The target is an HAD-IA family hydrolase from Pseudomonadota.

Target sequence: MIQCVIFDFDGTLVDSEVLSNQAFLDLIPSINVSVEEMVKNYSGRKLAWIFSDIEKQFNCKLSPTIEKDYRNRVAELFDTQLRAFDGVHHALDEISLPVCIATSAPVSKVEPALKKTNLSEYFETNIFSSYDIGSWKPEPDIFLYASQCMKVAPQNCLVVEDSPAGVEAANAAGMSAVQFCGSRQPFHSNFIHSYDQLGQWISNL

Starting minibinder sequence: MSRVARLVERLVELGEEFDVPESDEIREALERVQDALAENGEAPPKDNRRLFLLFARAVAAMGDPELQERFDELFDELREVQ

Here is the predicted structure of the unmutated complex.
């Protein structure tokens, strides 16, 4: 019986991956591919690796301040354009179980984004970040940490994730996982295209 | 003895008391922490946390409420000191 729902943040609750990759295009003129191609190539990768690969791929040298400039540009884009995926608020209103966030992003990025998208009240202080524990998906540690902090056994947790690494982490933690794939082709047998389908997974597990 | 070293000792004692199964992953994580404690007097917080989280999974699988409550106390103490 599911007793807690653990959400990934980027690409699951908020449509942030396009904006995060648009920031690369805004700052690095040498990039000559679409934002959609950048999302395909770079989503889920560590920022330092992405900068290194961009220098190689597009034969350019990035400013020593690029990481700071990137974070500032992402913050600007999020402030003006970030949105929760359709149906997220309604789904969260209908969930009577405890919910939390388990994210690869730092809390300093997640909290302003939750405020901007009117999601803060659902999660309060239950935001668990890989930056705080030093372990990243596909390692299971972030999900095990979330379940322990929420005081719910792993087998009673449902993870909502959009990425292969996140689903792998959930499985390794002994948890059920549902992929939020939106309009994309699913890679996992348990998936939803829209959030109005989430309640069935919570009830049937 | 450091506060973390004492918590690791109590974790091992708890595992012995309830016969918590030790997977290869738990054994390896425990050895890493104990070796660091013996050599340096401390272990990296990440290594301590991984040990406790692997143990948390084993504890949850046993379904013993007393064991779960006592493990939860140890985990909460680890969070306070790290």
């Amino acid at each position: 019986m599911i007793q807690c729902v653990i959400f990934d943040f980027d690409g699951t609750l908020v449509d942030s991956e396009v904006l995060s990759n648009q920031a690369f295009l805004d700052l690095i003129p040498s990039i000559n591919v679409s934002v959609e191609e950048m999302v395909k190539n770079y989503s889920g990768r560590k920022l330092a690796w992405i900068f290194s690969d961009i220098e190689k791929q597009f034969n350019c040298k990035l400013s020593p301040t690029i990481e700071k400039d990137y974070r500032n540009r992402v913050a600007e884009l999020f402030d003006t354009q970030l949105r929760a995926f359709d149906g997220v608020h309604h789904a969260l209103d209908e969930i009577s179980l405890p919910v939390c966030i388990a994210t690869s992003a730092p809390v300093s990025k997640v909290e302003p984004a939750l405020k901007k998208t009117n999601l803060s009240e659902y999660f309060e202080t239950n935001i668990f970040s890989s930056y705080d524990i030093g372990s990243w998906k596909p390692e299971p540690d972030i999900f095990l940490y979330a379940s322990q902090c929420m005081k719910v056994a792993p087998q009673n947790c449902l993870v909502v994730e959009d990425s292969p690494a996140g689903v792998e982490a959930a499985n390794a933690a002994g948890m059920s996982a549902v992929q939020f794939c939106g309009s994309r082709q699913p890679f996992h047998s348990n998936f939803i295209h829209s959030y109005d389908q989430l309640g069935q997974w919570i009830s049937n597990l | 003895m450091s506060r973390v070293a004492r918590l690791v000792e109590r974790l091992v004692e708890l595992g012995e008391e309830f016969d918590v199964p030790e997977s290869d992953e738990i054994r390896e994580a425990l050895e890493r922490v104990q070796d660091a404690l013996a050599e340096n007097g401390e272990a990296p917080p990440k290594d301590n946390r991984r040990l406790f989280l692997l143990f948390a999974r084993a504890v949850a699988a046993m379904g013993d409420p007393e064991l779960q409550e006592r493990f939860d106390e140890l985990f909460d103490e680890l969070r306070e000191v790290q």

All structures and shifts in binding described here are computed predictions, not measurements.

## Round 1: position 53

The binder change p.Leu53Thr is predicted to be damaging. Leu53, on helix 3, rests against the target's Asp141, Leu144 and Tyr145. Threonine loses Asp141, and binder Arg79 loses its hydrogen bond to Tyr145. The shorter, more polar side chain probably fills this spot less well, so leucine stays.

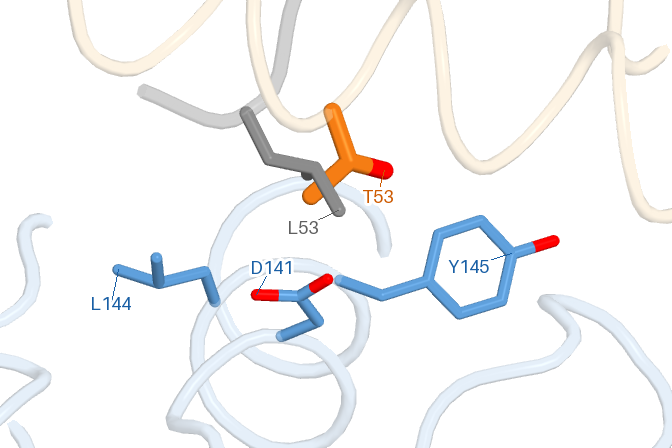
Close-up of p.Leu53Thr, with the old side chain gray, the new one orange, and target Asp141, Leu144 and Tyr145 blue. Each close-up shows one of several predicted models, with close polar atoms joined by dashes; the text follows the consensus of the predictions, so the two can differ.

## Round 2: position 71

On helix 4, p.Phe71Tyr is predicted to be tolerated. Either ring lies against target Gln148, and the added hydroxyl finds no partner on the target. Changes that bring no gain, like this one, are not carried forward.

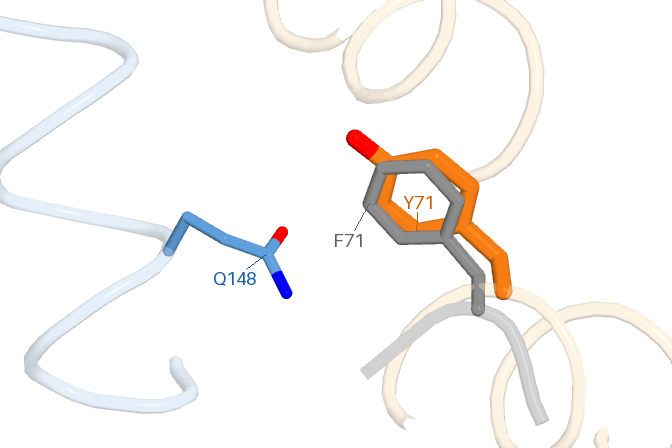
The change p.Phe71Tyr beside target Gln148.

## Round 3: position 60

With p.Ala60Ser, the modelled interface holds steady. Ala60, on helix 3, touches target Ala153 and Pro154, while serine keeps only Ala153. These small side chains seem to contribute similarly, and alanine stays.

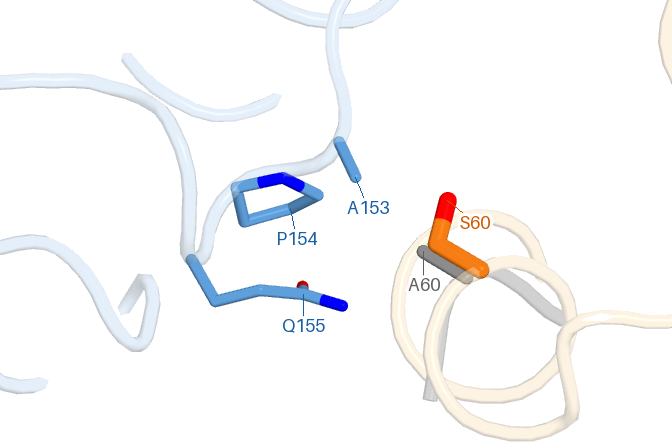
The change p.Ala60Ser near target Ala153, Pro154 and Gln155.

## Round 4: position 60

The modelled interface improves greatly with p.Ala60Trp. Tryptophan keeps alanine's contacts with target Ala153 and Pro154, extends to Lys151 and Val152, and hydrogen-bonds to Gln148. Binder Arg49 also gains a hydrogen bond to the backbone of target Asp132.

The likely explanation is that the broad indole ring covers loop surface beyond a methyl group's reach, while its NH supplies a hydrogen-bond donor. This variant becomes the parent sequence.

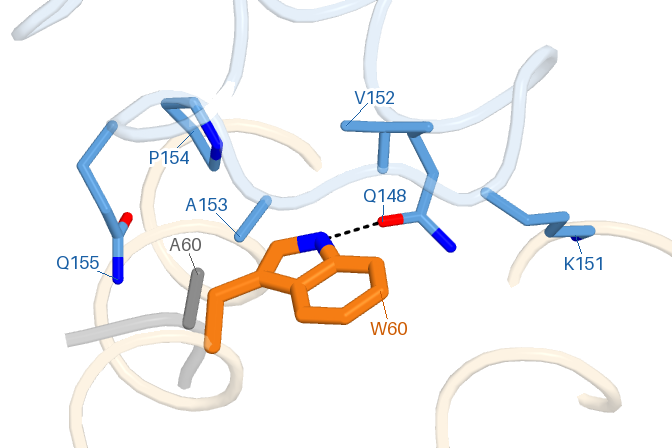
The change p.Ala60Trp with target Gln148 and Lys151 through Gln155.

## Round 5: position 46

Introducing p.Lys46Arg is predicted to be tolerated, without benefit. On helix 3, lysine only grazes target Ile133 and Gly134, whereas arginine settles against Gly134. The charge is conserved and the firmer contact apparently adds little, so lysine remains.

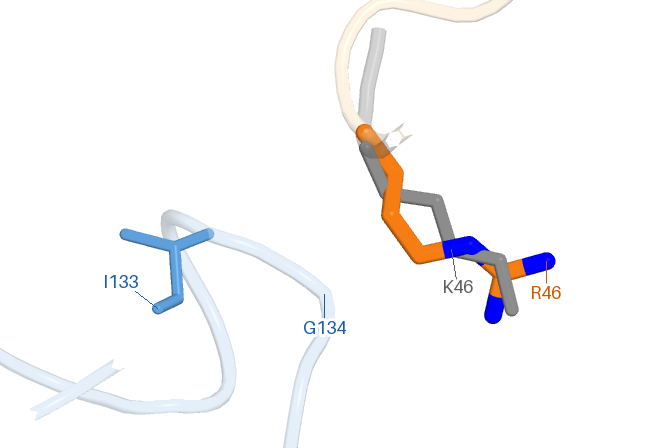
The change p.Lys46Arg beside target Ile133 and Gly134.

## Round 6: position 72

The change p.Asp72Gln leaves the modelled interface about as good as before. Asp72, on helix 4, hydrogen-bonds to target Gln148 and leans on Lys151. Glutamine preserves this and adds a bond to the Gln148 backbone, but binder Asp76 loses its salt bridge to Lys151. Gains and losses may cancel, and aspartate stays.

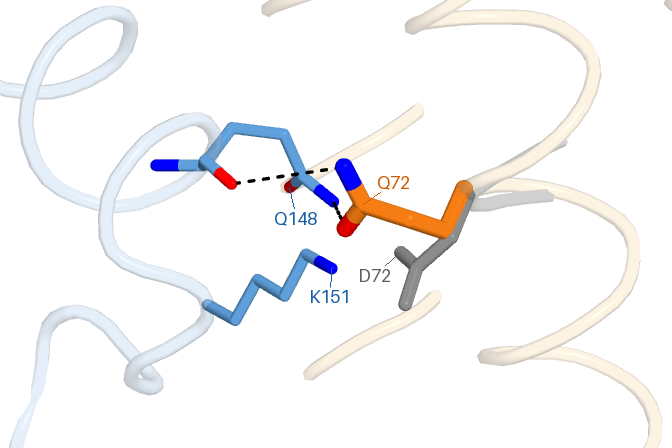
The change p.Asp72Gln with target Gln148 and Lys151.

## Round 7: position 72

At the same site, p.Asp72Ser is predicted to be damaging and is dropped. Serine hydrogen-bonds to target Lys151 but gives up Gln148. Since aspartate and glutamine both bond to Gln148, reaching that residue seems to matter more than carrying a negative charge.

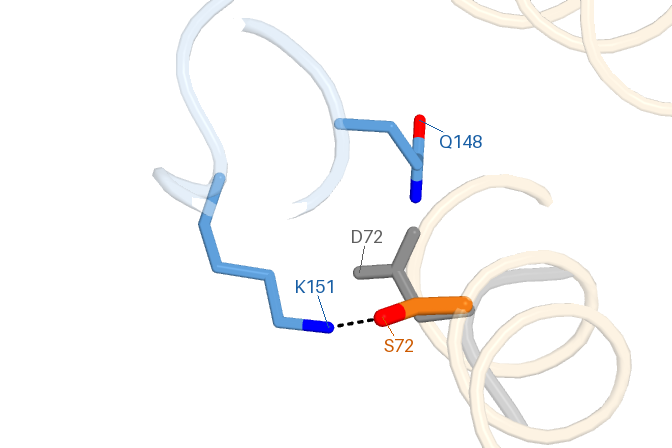
The change p.Asp72Ser with target Gln148 and Lys151.

## Round 8: position 68

With p.Gln68Glu, the modelled interface deteriorates sharply. Gln68, on helix 4, just brushes target Gln148. Glutamate makes no lasting target contact, although binder Asp72 gains a salt bridge to target Lys151. These contacts do not explain so large a loss. Glutamine is retained.

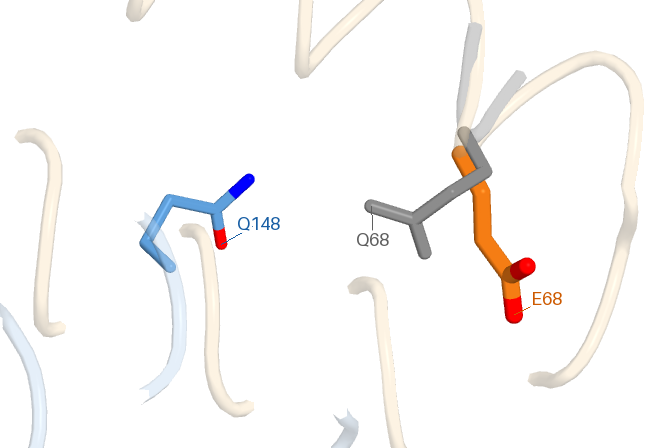
The change p.Gln68Glu near target Gln148.

## Round 9: position 53

The change p.Leu53Tyr is predicted to be severely damaging. Tyrosine keeps target Asp141 and Tyr145, adds Ile133 and hydrogen-bonds to Asp141, but loses Leu144. Binder Arg49 no longer rests on Ile133, and binder Arg79 loses its bond to Tyr145.

Taken with threonine, this suggests that the site suits leucine's size and shape, and that a new hydrogen bond cannot offset a poor fit. Leucine stays.

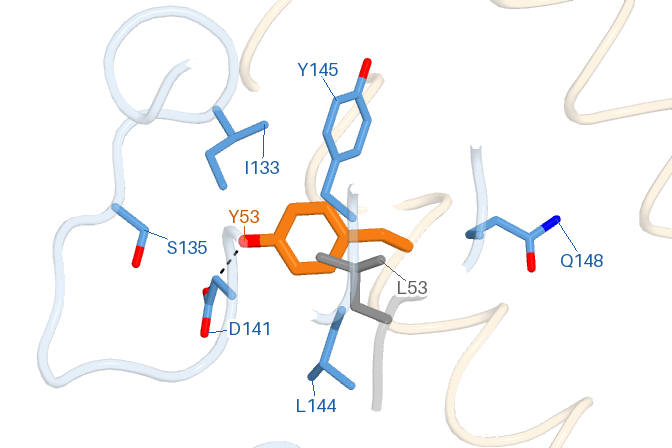
The change p.Leu53Tyr among target Ile133, Asp141, Leu144 and Tyr145.

## Round 10: position 57

The modelled interface deteriorates greatly with p.Arg57Trp, which is discarded. In the parent sequence, this helix 3 arginine only skims target Leu144 and Ala172. Tryptophan lies against Leu144, Ala173 and Gly174, so lack of contact is not the explanation. A rigid, bulky ring may be harder to accommodate than a flexible polar chain.

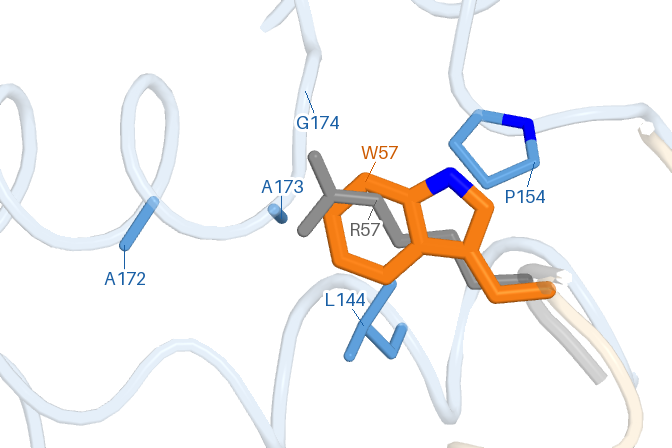
The change p.Arg57Trp near target Leu144, Ala172, Ala173 and Gly174.

## Round 11: position 56

On helix 3, p.Ala56Arg is predicted to be highly damaging. Alanine makes only glancing contact with target Gln148, and the arginine variant cannot be placed reliably on the target. There may be no room for a long, charged side chain, though no contacts are available to confirm this. Alanine remains.

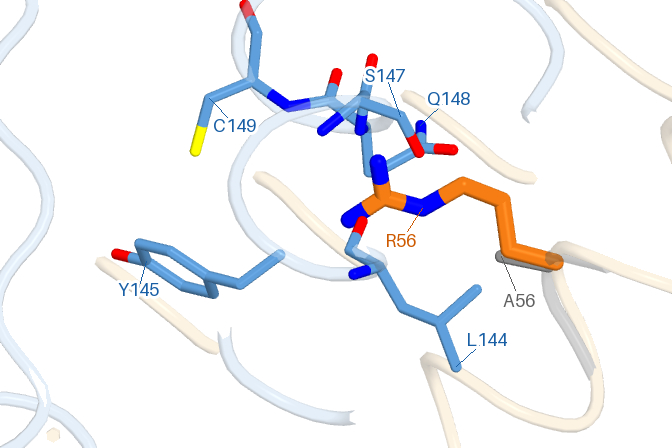
The p.Ala56Arg variant laid onto the parent's pose, near target Leu144, Tyr145 and Gln148.

## Round 12: position 49

The change p.Arg49Tyr is predicted to be advantageous. Arg49, on helix 3, hydrogen-bonds to the backbone of target Asp132 and Ile133 and lies against Ile133 and Tyr145. Tyrosine gives up those bonds but keeps the packing, and binder Arg79 now also rests on Tyr145.

An aromatic ring plausibly suits this largely nonpolar patch better than a charged group, which is costly to strip of water. Tyr49 joins Trp60 in the parent sequence.

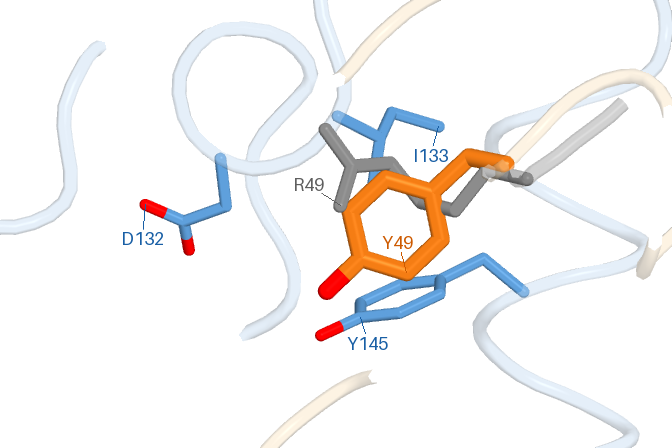
The change p.Arg49Tyr with target Asp132, Ile133 and Tyr145.

## Round 13: position 79

After p.Arg79Val, the modelled interface fares about the same. Arg79, on helix 4, hydrogen-bonds to target Tyr145 and lies along it and Cys149, while valine scarcely reaches Tyr145. Those contacts seem to contribute little, but with no gain, arginine stays.

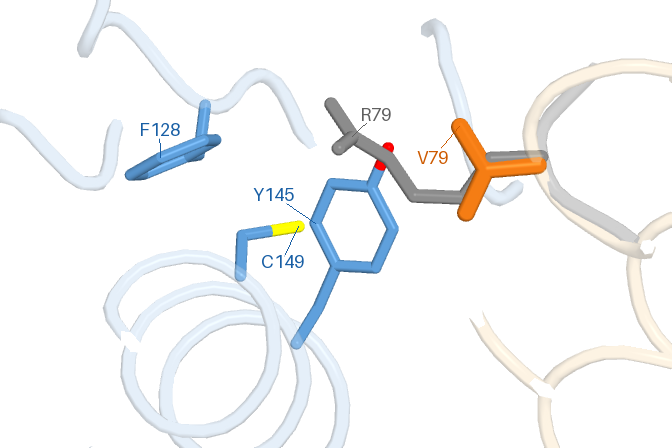
The change p.Arg79Val near target Phe128, Tyr145 and Cys149.

## Round 14: position 57

The change p.Arg57Gln is predicted to be tolerated, and is not adopted. Arginine's hydrogen bond to the backbone of target Ala172 gives way to glutamine's contact with target Leu144. This fits the idea that the position accepts flexible polar chains more readily than tryptophan.

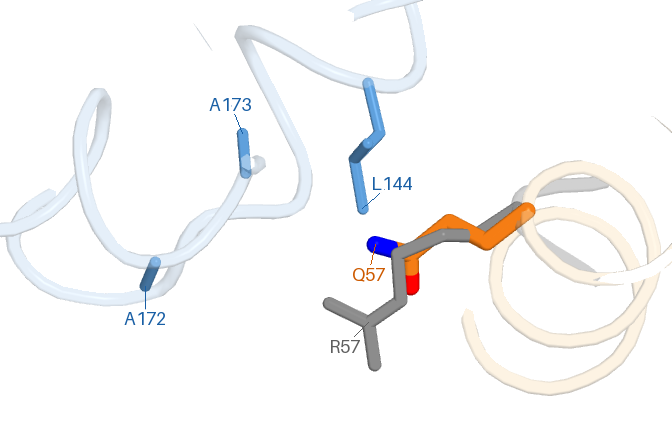
The change p.Arg57Gln beside target Leu144, Ala172 and Ala173.

## Round 15: position 79

Predicted binding is essentially unchanged by p.Arg79Ser. Serine loses arginine's hold on target Tyr145 and Cys149, while binder Arg57 picks up target Leu144. As with valine, the Arg79 contacts look dispensable. The parent sequence stands.

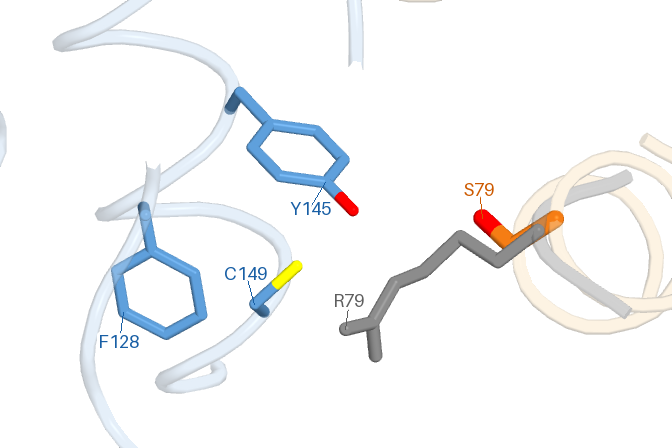
The change p.Arg79Ser near target Phe128, Tyr145 and Cys149.

## Round 16: position 60

With p.Trp60Val, the modelled interface deteriorates. Valine loses the hydrogen bond to target Gln148 and the broad contact from Lys151 to Pro154, merely brushing Ala153 and Gln155. Hydrophobicity alone appears insufficient: like alanine and serine, valine is probably too small to cover the loop. Tryptophan stays.

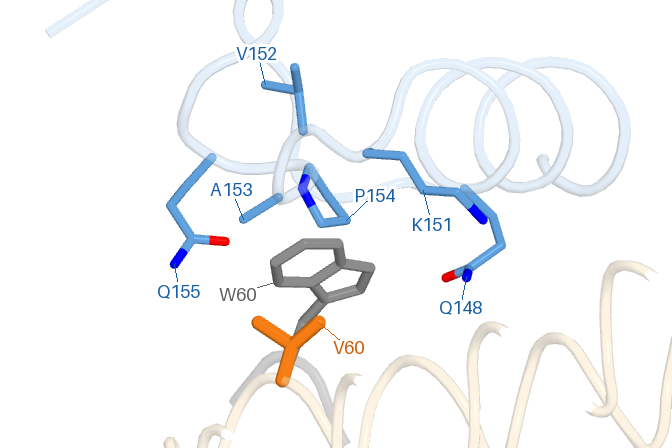
The change p.Trp60Val with target Gln148 and Lys151 through Gln155.

## What the target wants

The best design carries p.Arg49Tyr and p.Ala60Trp. Its interface is modelled with confidence, and it is predicted to bind far better than the starting design.

Final sequence: MSRVARLVERLVELGEEFDVPESDEIREALERVQDALAENGEAPPKDNYRLFLLFARAVWAMGDPELQERFDELFDELREVQ

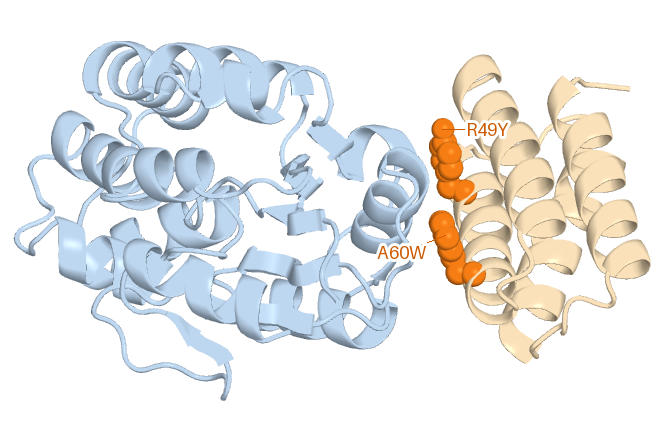
The final complex, with the target pale blue, the binder pale orange, and the side chains that differ from the start as orange spheres.

On binder helix 3, the predictions favor tryptophan at 60 to cover the target's Lys151 to Pro154 loop and bond to Gln148. They also favor tyrosine at 49 against target Ile133 and Tyr145, and a medium-sized aliphatic leucine at 53. On helix 4, they favor a polar side chain at 72 long enough to reach target Gln148.

In the final model, binder Arg50 forms salt bridges with target Glu139 and Asp141, binder Asp76 pairs with target Lys151, and binder Phe75 rests on target Tyr145 and Gln148, though these binder positions are untested. Position 79 is forgiving, and 46 and 71 accept conservative changes.

The predictions argue against threonine or tyrosine at binder position 53, arginine at 56, tryptophan at 57, small residues at 60, glutamate at 68 and serine at 72. Added contact appears to help only where the side chain fits the space available.